Substitutions in a nanobody modelled against CutA

The target was the divalent-cation tolerance protein CutA from a candidate division SR1 bacterium: MKILLTTYPNEAVKLRQLLTTLLKKKLIACANVMNYGKSYFLREGKIAKEEEKIILMKFPAAKEQELMSLIKELHPYDIPELIVLKPESIDNDYLKRGKEVTSE

The starting binder was a nanobody of 116 residues: EVKLVESGGGLVQPGGSLRLSCAASGSIASMKSVGWYRQTPGKQRDLVADIFASGTIFYGDSVKGRFTISRDNTKNTVYLQMNSLKPEDTAVYYCYGKYLNRPKYWGQGTQVTVSS

Co-folded model of the target and the binder:
């Protein structure tokens, strides 16, 4: 099991359709949506700030390539933030549930 | 620069149907996504339908099952078939398109009014 960190614009209906698509395809076990994220970054040498959602998705490692490909297509940003995190450890009962819900 | 021109809006009774068209001055086949949003006065634009390059389609919750988006890449035209129209569907409908690494393109909008 790995975690995908991404951000998403404040377009709740499109985000729900994205997440529903990923869940129905069993590419992710679950997603956590944090609605009040603020991003600070440099844009053309100046500090920029954006309000957006922060998304954490738990997914089976074997499906990483398919998940990344589909997210890149369906994500509204040209270069979406897609950061894969590998947990040092996962509770065994949680890991078993995640594998079950993403099994064909 | 790509221009998007909507047509097919108008007045229709509840339960009726309309077909919207959006003619693009450039290729829609190379767009990352193309689709429809709608807006009522005082509210934000809401997703109606979005079709991606692969053919994946997103629908807004209130229109799923009643509306169908399609495209004709040879005519550079996007269509919205609207069936079982309700007064709540009354809005200005905007066509939009998105190329990779370019701003979103918006049409000027077409009014749809559903009233007895």
């Amino acid at each position: 099991m790995k975690i995908l960190l991404t951000t998403y614009p404040n377009e709740a209906v499109k985000l729900r359709q994205l997440l529903t698509t990923l869940l129905k395809k069993k590419l992710i076990a679950c997603a956590n949506v944090m609605n009040y994220g603020k991003s600070y970054f440099l844009r053309e040498g100046k500090i920029a700030k954006e309000e957006e959602k922060i998304i954490l998705m738990k997914f089976p490692a074997a499906k990483e390539q398919e998940l990344m490909s589909l997210i890149k297509e369906l994500h509204p940003y040209d270069i979406p933030e897609l950061i894969v995190l590998k947990p040092e450890s996962i509770d065994n009962d949680y890991l078993k549930r995640g594998k079950e819900v993403t099994s064909e | 620069e790509v221009k998007l021109v909507e047509s097919g809006g108008g007045l229709v009774q509840p339960g009726g149907s309309l077909r919207l068209s959006c003619a693009a001055s450039g290729s829609i086949a190379s767009m990352k996504s193309v689709g429809w949003y709608r807006q009522t006065p005082g509210k934000q634009r809401d997703l109606v339908a979005d079709i991606f390059a692969s053919g994946t389609i997103f629908y807004g919750d209130s229109v799923k099952g009643r509306f169908t988006i399609s495209r004709d890449n040879t005519k550079n035209t996007v269509y919205l078939q609207m069936n079982s129209l309700k007064p709540e569907d009354t809005a200005v409908y905007y066509c939009y398109g998105k190329y990779l690494n370019r701003p979103k393109y918006w049409g000027q909008g077409t009014q749809v009014t559903v009233s007895s």

Residues are numbered sequentially along each chain, not by an antibody scheme. The site on CutA comprised two helical stretches, Val13 to Lys25 and Leu70 to Leu74, and a loop from His75 to Asp78. The nanobody's framework and CDR2 met the helices, while CDR1 and CDR3 reached the loop. Every structure and effect below came from comparing computed predictions, and none was measured. Each mutant was made from, and compared with, the best design so far, called the template.

The F58M/Y96W mutant was predicted to bind far more weakly than the starting template. In CDR2, Phe58 had packed against the target's Gln17, Leu18 and Leu74, whereas Tyr96 in CDR3 only grazed the target's Lys14. The mutant could not be placed reliably on CutA. A flexible methionine may have been a poor substitute for a flat ring bridging both helices, although Trp96 could also have contributed.

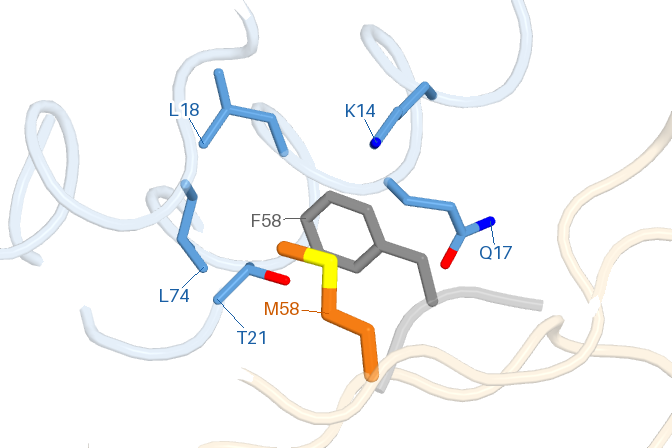
F58M is shown with target residues Lys14, Gln17, Leu18, Thr21 and Leu74; in the close-ups, old side chains are gray, new ones orange and target residues blue. Each close-up shows one of several predicted models, with close polar atoms joined by dashes; the description keeps to bonds found in a majority of the models.

F58Y/R102P was likely a large setback for predicted binding. Again no convincing complex emerged. Tyrosine kept the ring at position 58 but brought a hydroxyl to a partly nonpolar patch. Proline replaced a CDR3 arginine that had scarcely reached the target's Asp78, and restricted the loop's backbone. Either change could have been responsible.

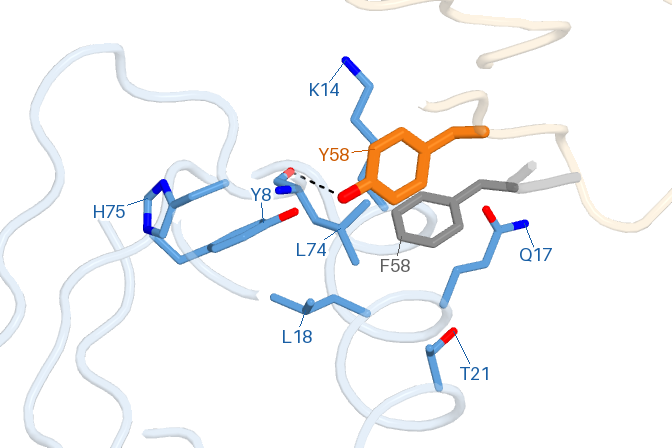
F58Y is shown with nearby target residues, including Gln17, Leu18, Leu74 and His75.

With L100I/R102L in place, the binder was expected to hold the target about as well as before, and the template was kept. Leu100 in CDR3 had packed against the target's Asp78, which isoleucine only brushed. Position 102 remained marginal as leucine, suggesting that the arginine's charge had added little.

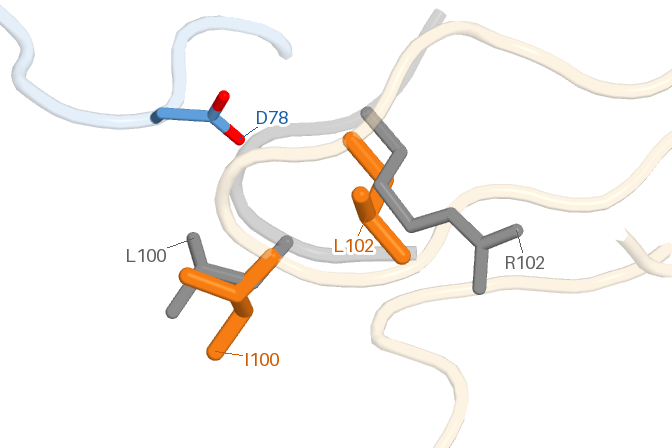
L100I and R102L are shown with the target's Asp78.

The S33K/Y96W/Y99K mutant was predicted to bind more tightly than the template. Ser33 in CDR1 had made no lasting contact, and Lys33 lay near the target's Lys14, a normally unfavorable pairing of like charges. Positions 96 and 99 lost their faint contacts with the target's Lys14 and Asp78, respectively. The binder's Lys32 did gain packing against the target's Glu73, but the contacts did not clearly explain the improvement. All three substitutions entered the template.

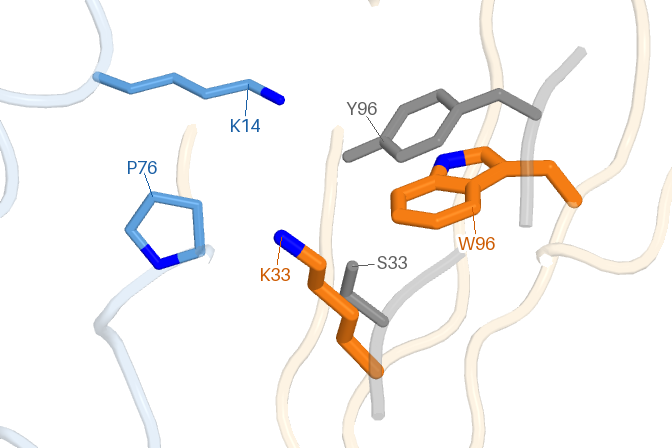
S33K and Y96W are shown with the target's Lys14 and Pro76.

K33Y/T56I/F58L probably represented a severe loss of modelled affinity. No dependable binding mode was found, even though tyrosine removed the like charge at position 33. In CDR2, Thr56 had rested on the target's Leu74, and Phe58 by now covered Lys14 as well as Gln17, Leu18 and Leu74. Leucine preserved the hydrophobicity of position 58 but not its broad face, a possible cause that could not be separated from the other two changes.

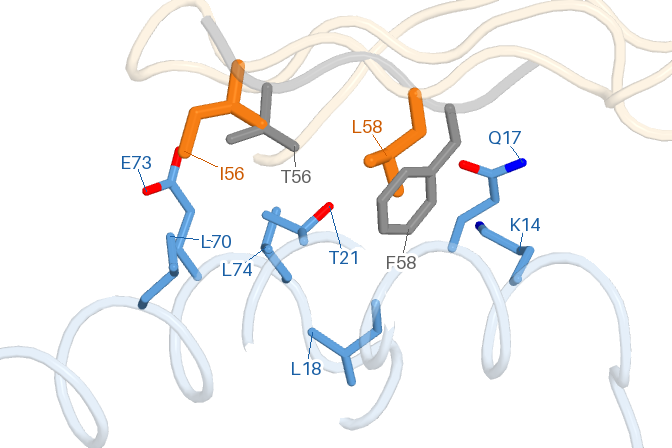
F58L and T56I are shown with target residues including Lys14, Gln17, Leu18, Thr21 and Leu74.

Carrying L100D/N101R, the binder was predicted to engage the target much less well. Its position on CutA became uncertain. In the template, Leu100 packed on the target's Asp78 and Asn101 hydrogen-bonded to the same residue through the backbone. Aspartate at position 100 would have set one carboxylate beside another, and the neighboring arginine apparently offered no rescue.

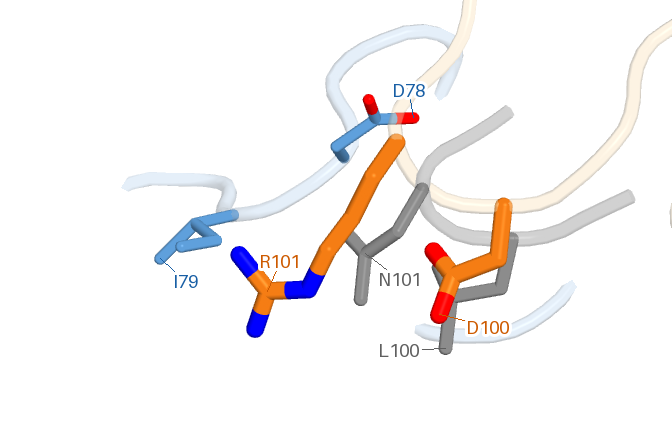
N101R and L100D are shown with the target's Asp78 and Ile79.

The T56V/Y59F mutant, set against the template, was predicted to bind far more tightly. Thr56 had packed on the target's Leu74, and Val56 reached Thr21 as well. Valine has nearly the shape of threonine, with a methyl in place of the hydroxyl, and so probably suited this nonpolar surface better. Position 59, also in CDR2, kept its backbone hydrogen bond to the target's Gln17. Both substitutions were carried forward.

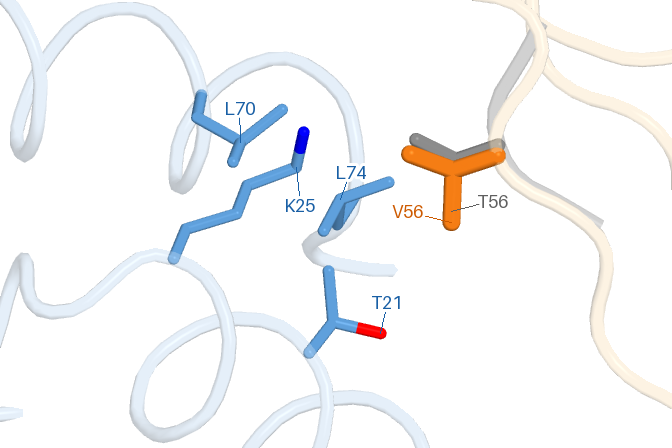
T56V is shown with the target's Thr21, Lys25, Leu70 and Leu74.

F52I/A53G was likely a major step back in computed binding. The mutant had no well-defined place on the target. In the template's CDR2, Phe52 lay against the target's Glu73 and Leu74, and Ala53 made a backbone hydrogen bond to Glu73. Isoleucine removed the aromatic face, while glycine may have loosened the turn that presented it.

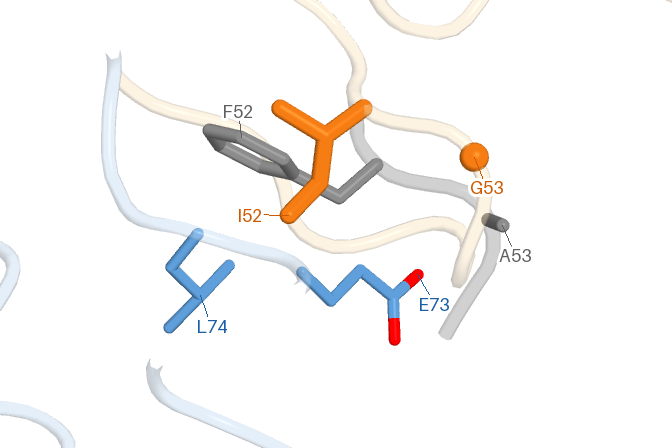
F52I and A53G are shown with the target's Glu73 and Leu74.

With S54R/I57S in CDR2, the binder was expected to bind much more weakly. Ser54 had hydrogen-bonded to the target's Glu73 through both backbone and side chain. Arg54 kept the backbone bond, formed a salt bridge with Glu73, hydrogen-bonded to Ser69 and packed on Ser69, Leu70 and Glu73. Position 57 only skimmed the target's Gln17 before and after. These richer contacts did not explain the result; the cost may have lain in immobilizing a long side chain or in losing Ile57.

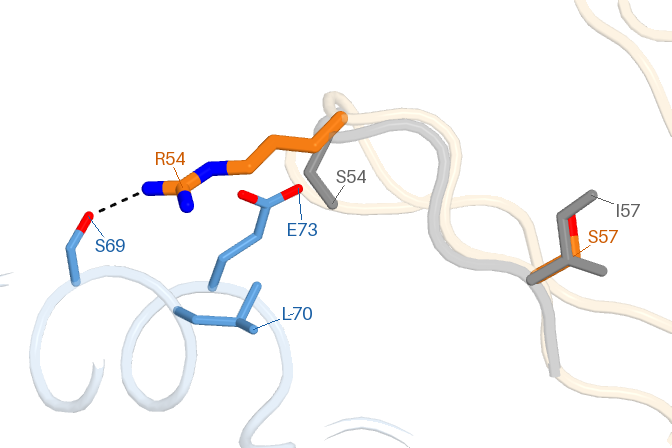
S54R and I57S are shown with the target's Ser69, Leu70 and Glu73.

The S54N/K98Q/L100N mutant fell far below the template in predicted affinity. It gave no trustworthy complex. Glutamine could not reproduce the salt bridge from Lys98 in CDR3 to the target's Asp78, and asparagine replaced both the leucine packed on Asp78 and the compact serine bonded to Glu73. With both acidic sites disturbed, no single substitution could be blamed.

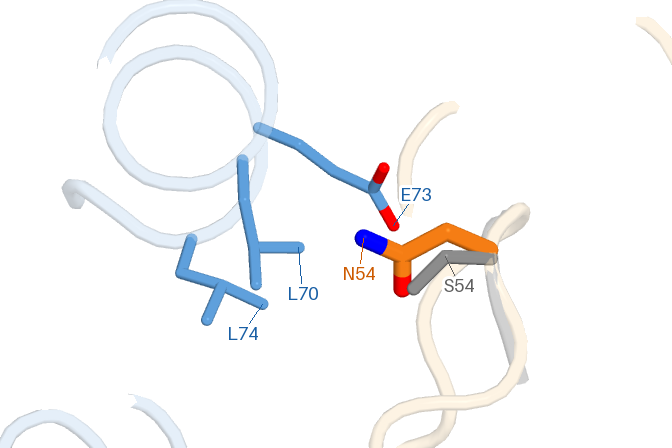
S54N is shown with the target's Leu70, Glu73 and Leu74, with the mutant laid onto the template's pose.

K32H/F58L was probably a substantial setback for modelled binding. No reliable pose was obtained. Lys32 in CDR1 had stretched along the target's Glu73 to hydrogen-bond with the backbone of His75 and Tyr77, an arrangement that the shorter, mostly neutral histidine would struggle to copy. The mutant also lacked the ring of Phe58, so the importance of the lysine remained uncertain.

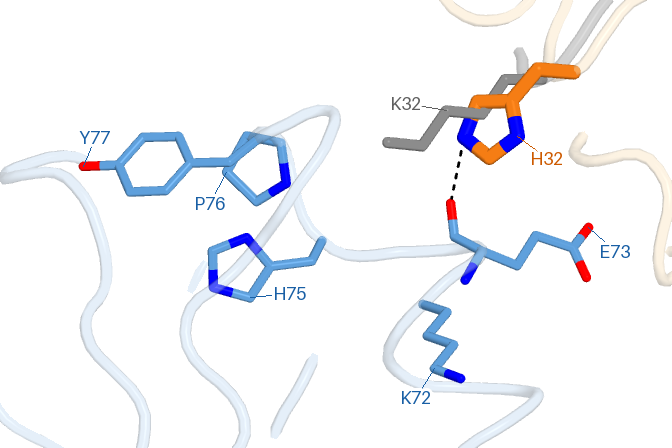
K32H is shown with target residues including Glu73, His75, Pro76 and Tyr77.

Given W96Y/K104E, the binder was predicted to hold the target better. Neither CDR3 position made a steady contact before or after, and the binder's Ala53 actually lost its backbone hydrogen bond to the target's Glu73. The contacts therefore left the gain unexplained, though an effect on loop shape or overall charge was possible. This mutant became the template, restoring the original Tyr96.

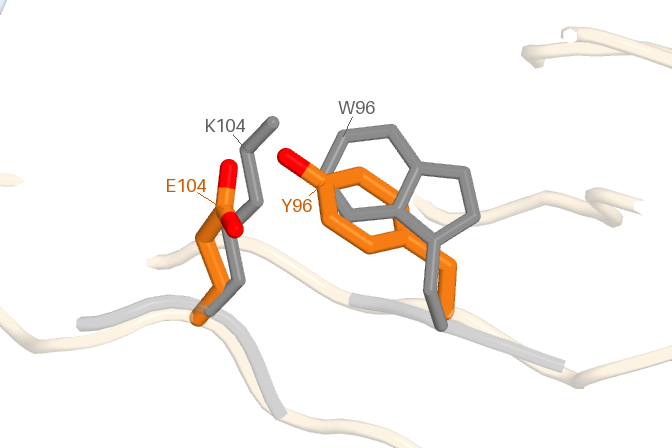
W96Y and K104E are shown, with no target residue near enough to be drawn.

The F59Y/N101G mutant roughly matched the template in predicted binding and was not adopted. Position 59 retained its backbone hydrogen bond to the target's Gln17, and Gly101 retained the one to Asp78. Such bonds need no particular side chain, provided the backbone stays in place. The tolerance of Tyr59 also suggested, without proving it, that Val56 had supplied most of the gain from T56V/Y59F.

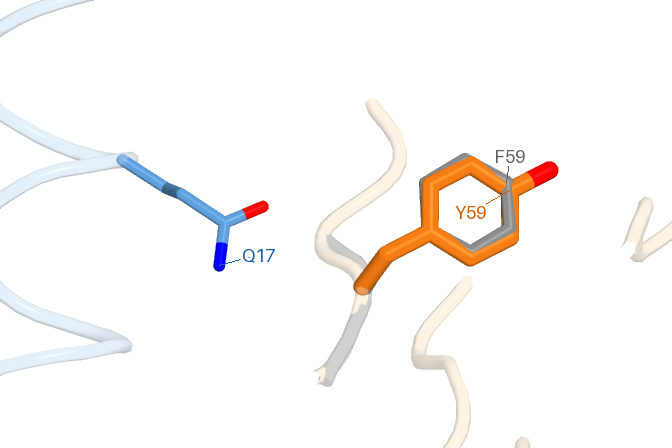
F59Y is shown with the target's Gln17.

F52L/N101P was likely a heavy loss in computed affinity. The complex could not be modelled with confidence. Leucine, like isoleucine earlier, lacked the ring that Phe52 laid over the target's Glu73 and Leu74. Proline has no amide hydrogen and restricts the backbone, so it may also have broken the bond from position 101 to the target's Asp78.

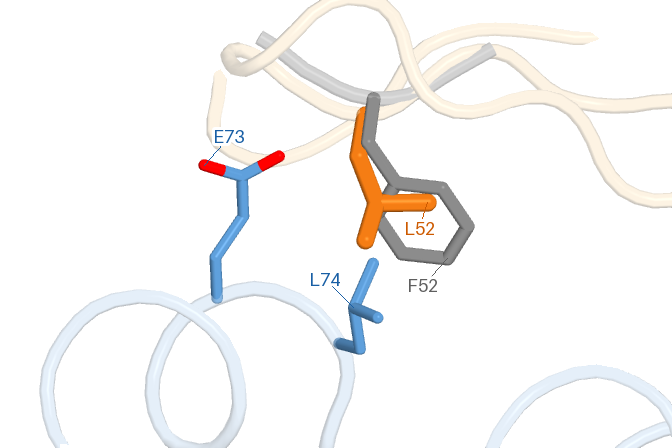
F52L is shown with the target's Glu73 and Leu74, with the mutant laid onto the template's pose.

With F58Y/L100Y in place, the binder was expected to bind far less well. Tyr58 still packed on the target's Lys14, Gln17 and Leu18 and gained a hydrogen bond to the Leu18 backbone, but it lost Leu74. Tyr100 packed on the target's Glu73 instead of Asp78, and the binder's Lys32 lost its bond to the backbone of Tyr77. The new hydrogen bond apparently did not repay the disruption of established contacts.

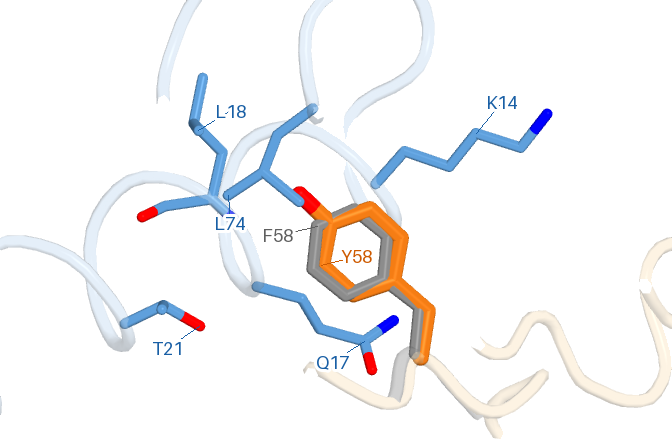
F58Y is shown with the target's Lys14, Gln17, Leu18, Thr21 and Leu74.

The I57E/L100N/N101S mutant was predicted to bind more weakly than the template. Position 57 stayed at the fringe of the target's Gln17. Asn100 lost the leucine's packing on the target's Asp78, and Ser101 only grazed that residue, without the backbone hydrogen bond. Since glycine had preserved this bond, the polar residue at position 100 may have helped draw the loop away.

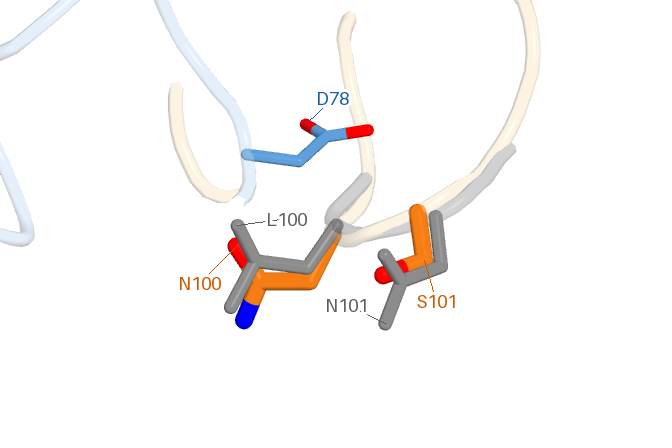
N101S and L100N are shown with the target's Asp78.

K98R/L100Y was probably a setback for predicted binding. Arg98 preserved the salt bridge to the target's Asp78, but Tyr100 left Asp78 and made only a glancing contact with Glu73. The binder's Lys32 again lost its bond to the target's Tyr77 backbone. That this recurred in both Tyr100 mutants pointed to the bulky ring as the likelier cause.

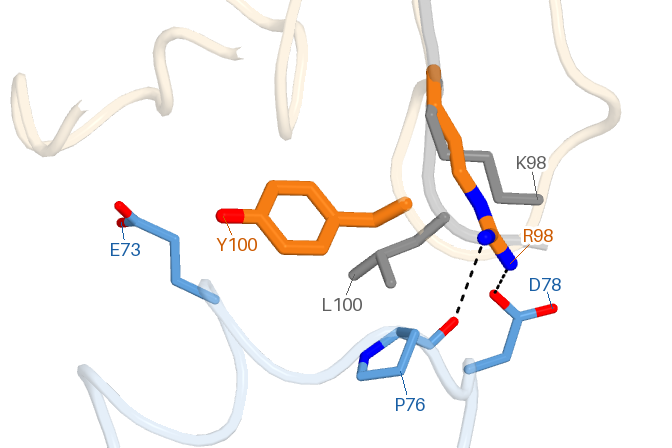
K98R and L100Y are shown with the target's Glu73, Pro76 and Asp78.

The best design overall was the template obtained with W96Y/K104E: EVKLVESGGGLVQPGGSLRLSCAASGSIASMKKVGWYRQTPGKQRDLVADIFASGVIFFGDSVKGRFTISRDNTKNTVYLQMNSLKPEDTAVYYCYGKKLNRPEYWGQGTQVTVSS

It differed from the start by S33K/T56V/Y59F/Y99K/K104E, had a confidently modelled interface and was predicted to bind far more tightly.

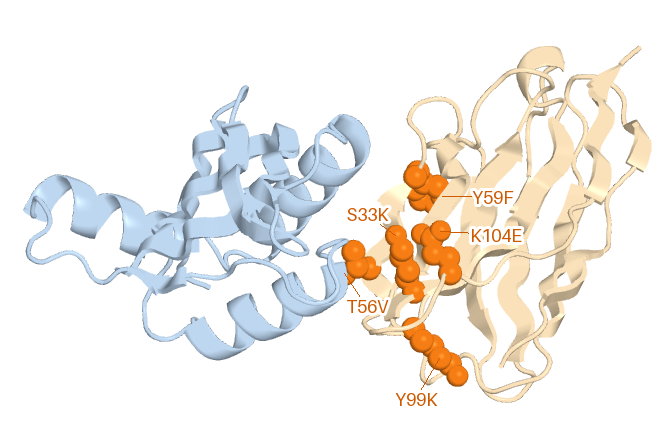
The final complex is shown with the target in pale blue, the binder in pale orange and the side chains that differ from the start as orange spheres.

On the target's helices, the predictions favored a nonpolar CDR2 surface: Phe52 over Glu73 and Leu74, Val56 against Thr21 and Leu74, and Phe58 spanning Lys14, Gln17, Leu18 and Leu74. Every mutant that replaced either of these phenylalanines fared far worse, although each carried other changes too. A small serine at position 54 suited the target's Glu73, and position 59 accepted phenylalanine or tyrosine. From the framework, Tyr37 and Leu47 met the target's Lys14 and Asp61 paired with Arg16, though none of these was varied.

At the target's loop, the predictions favored a long lysine at position 32 to reach the backbone of His75 and Tyr77, and, facing Asp78, a positive charge at 98, leucine or isoleucine at 100 and a backbone hydrogen bond from 101, as asparagine or glycine provided. They argued against aliphatic replacements at 52 or 58, a hydroxyl on ring 58, larger residues at 54, polar or aromatic residues at 100, and proline at 101 or 102.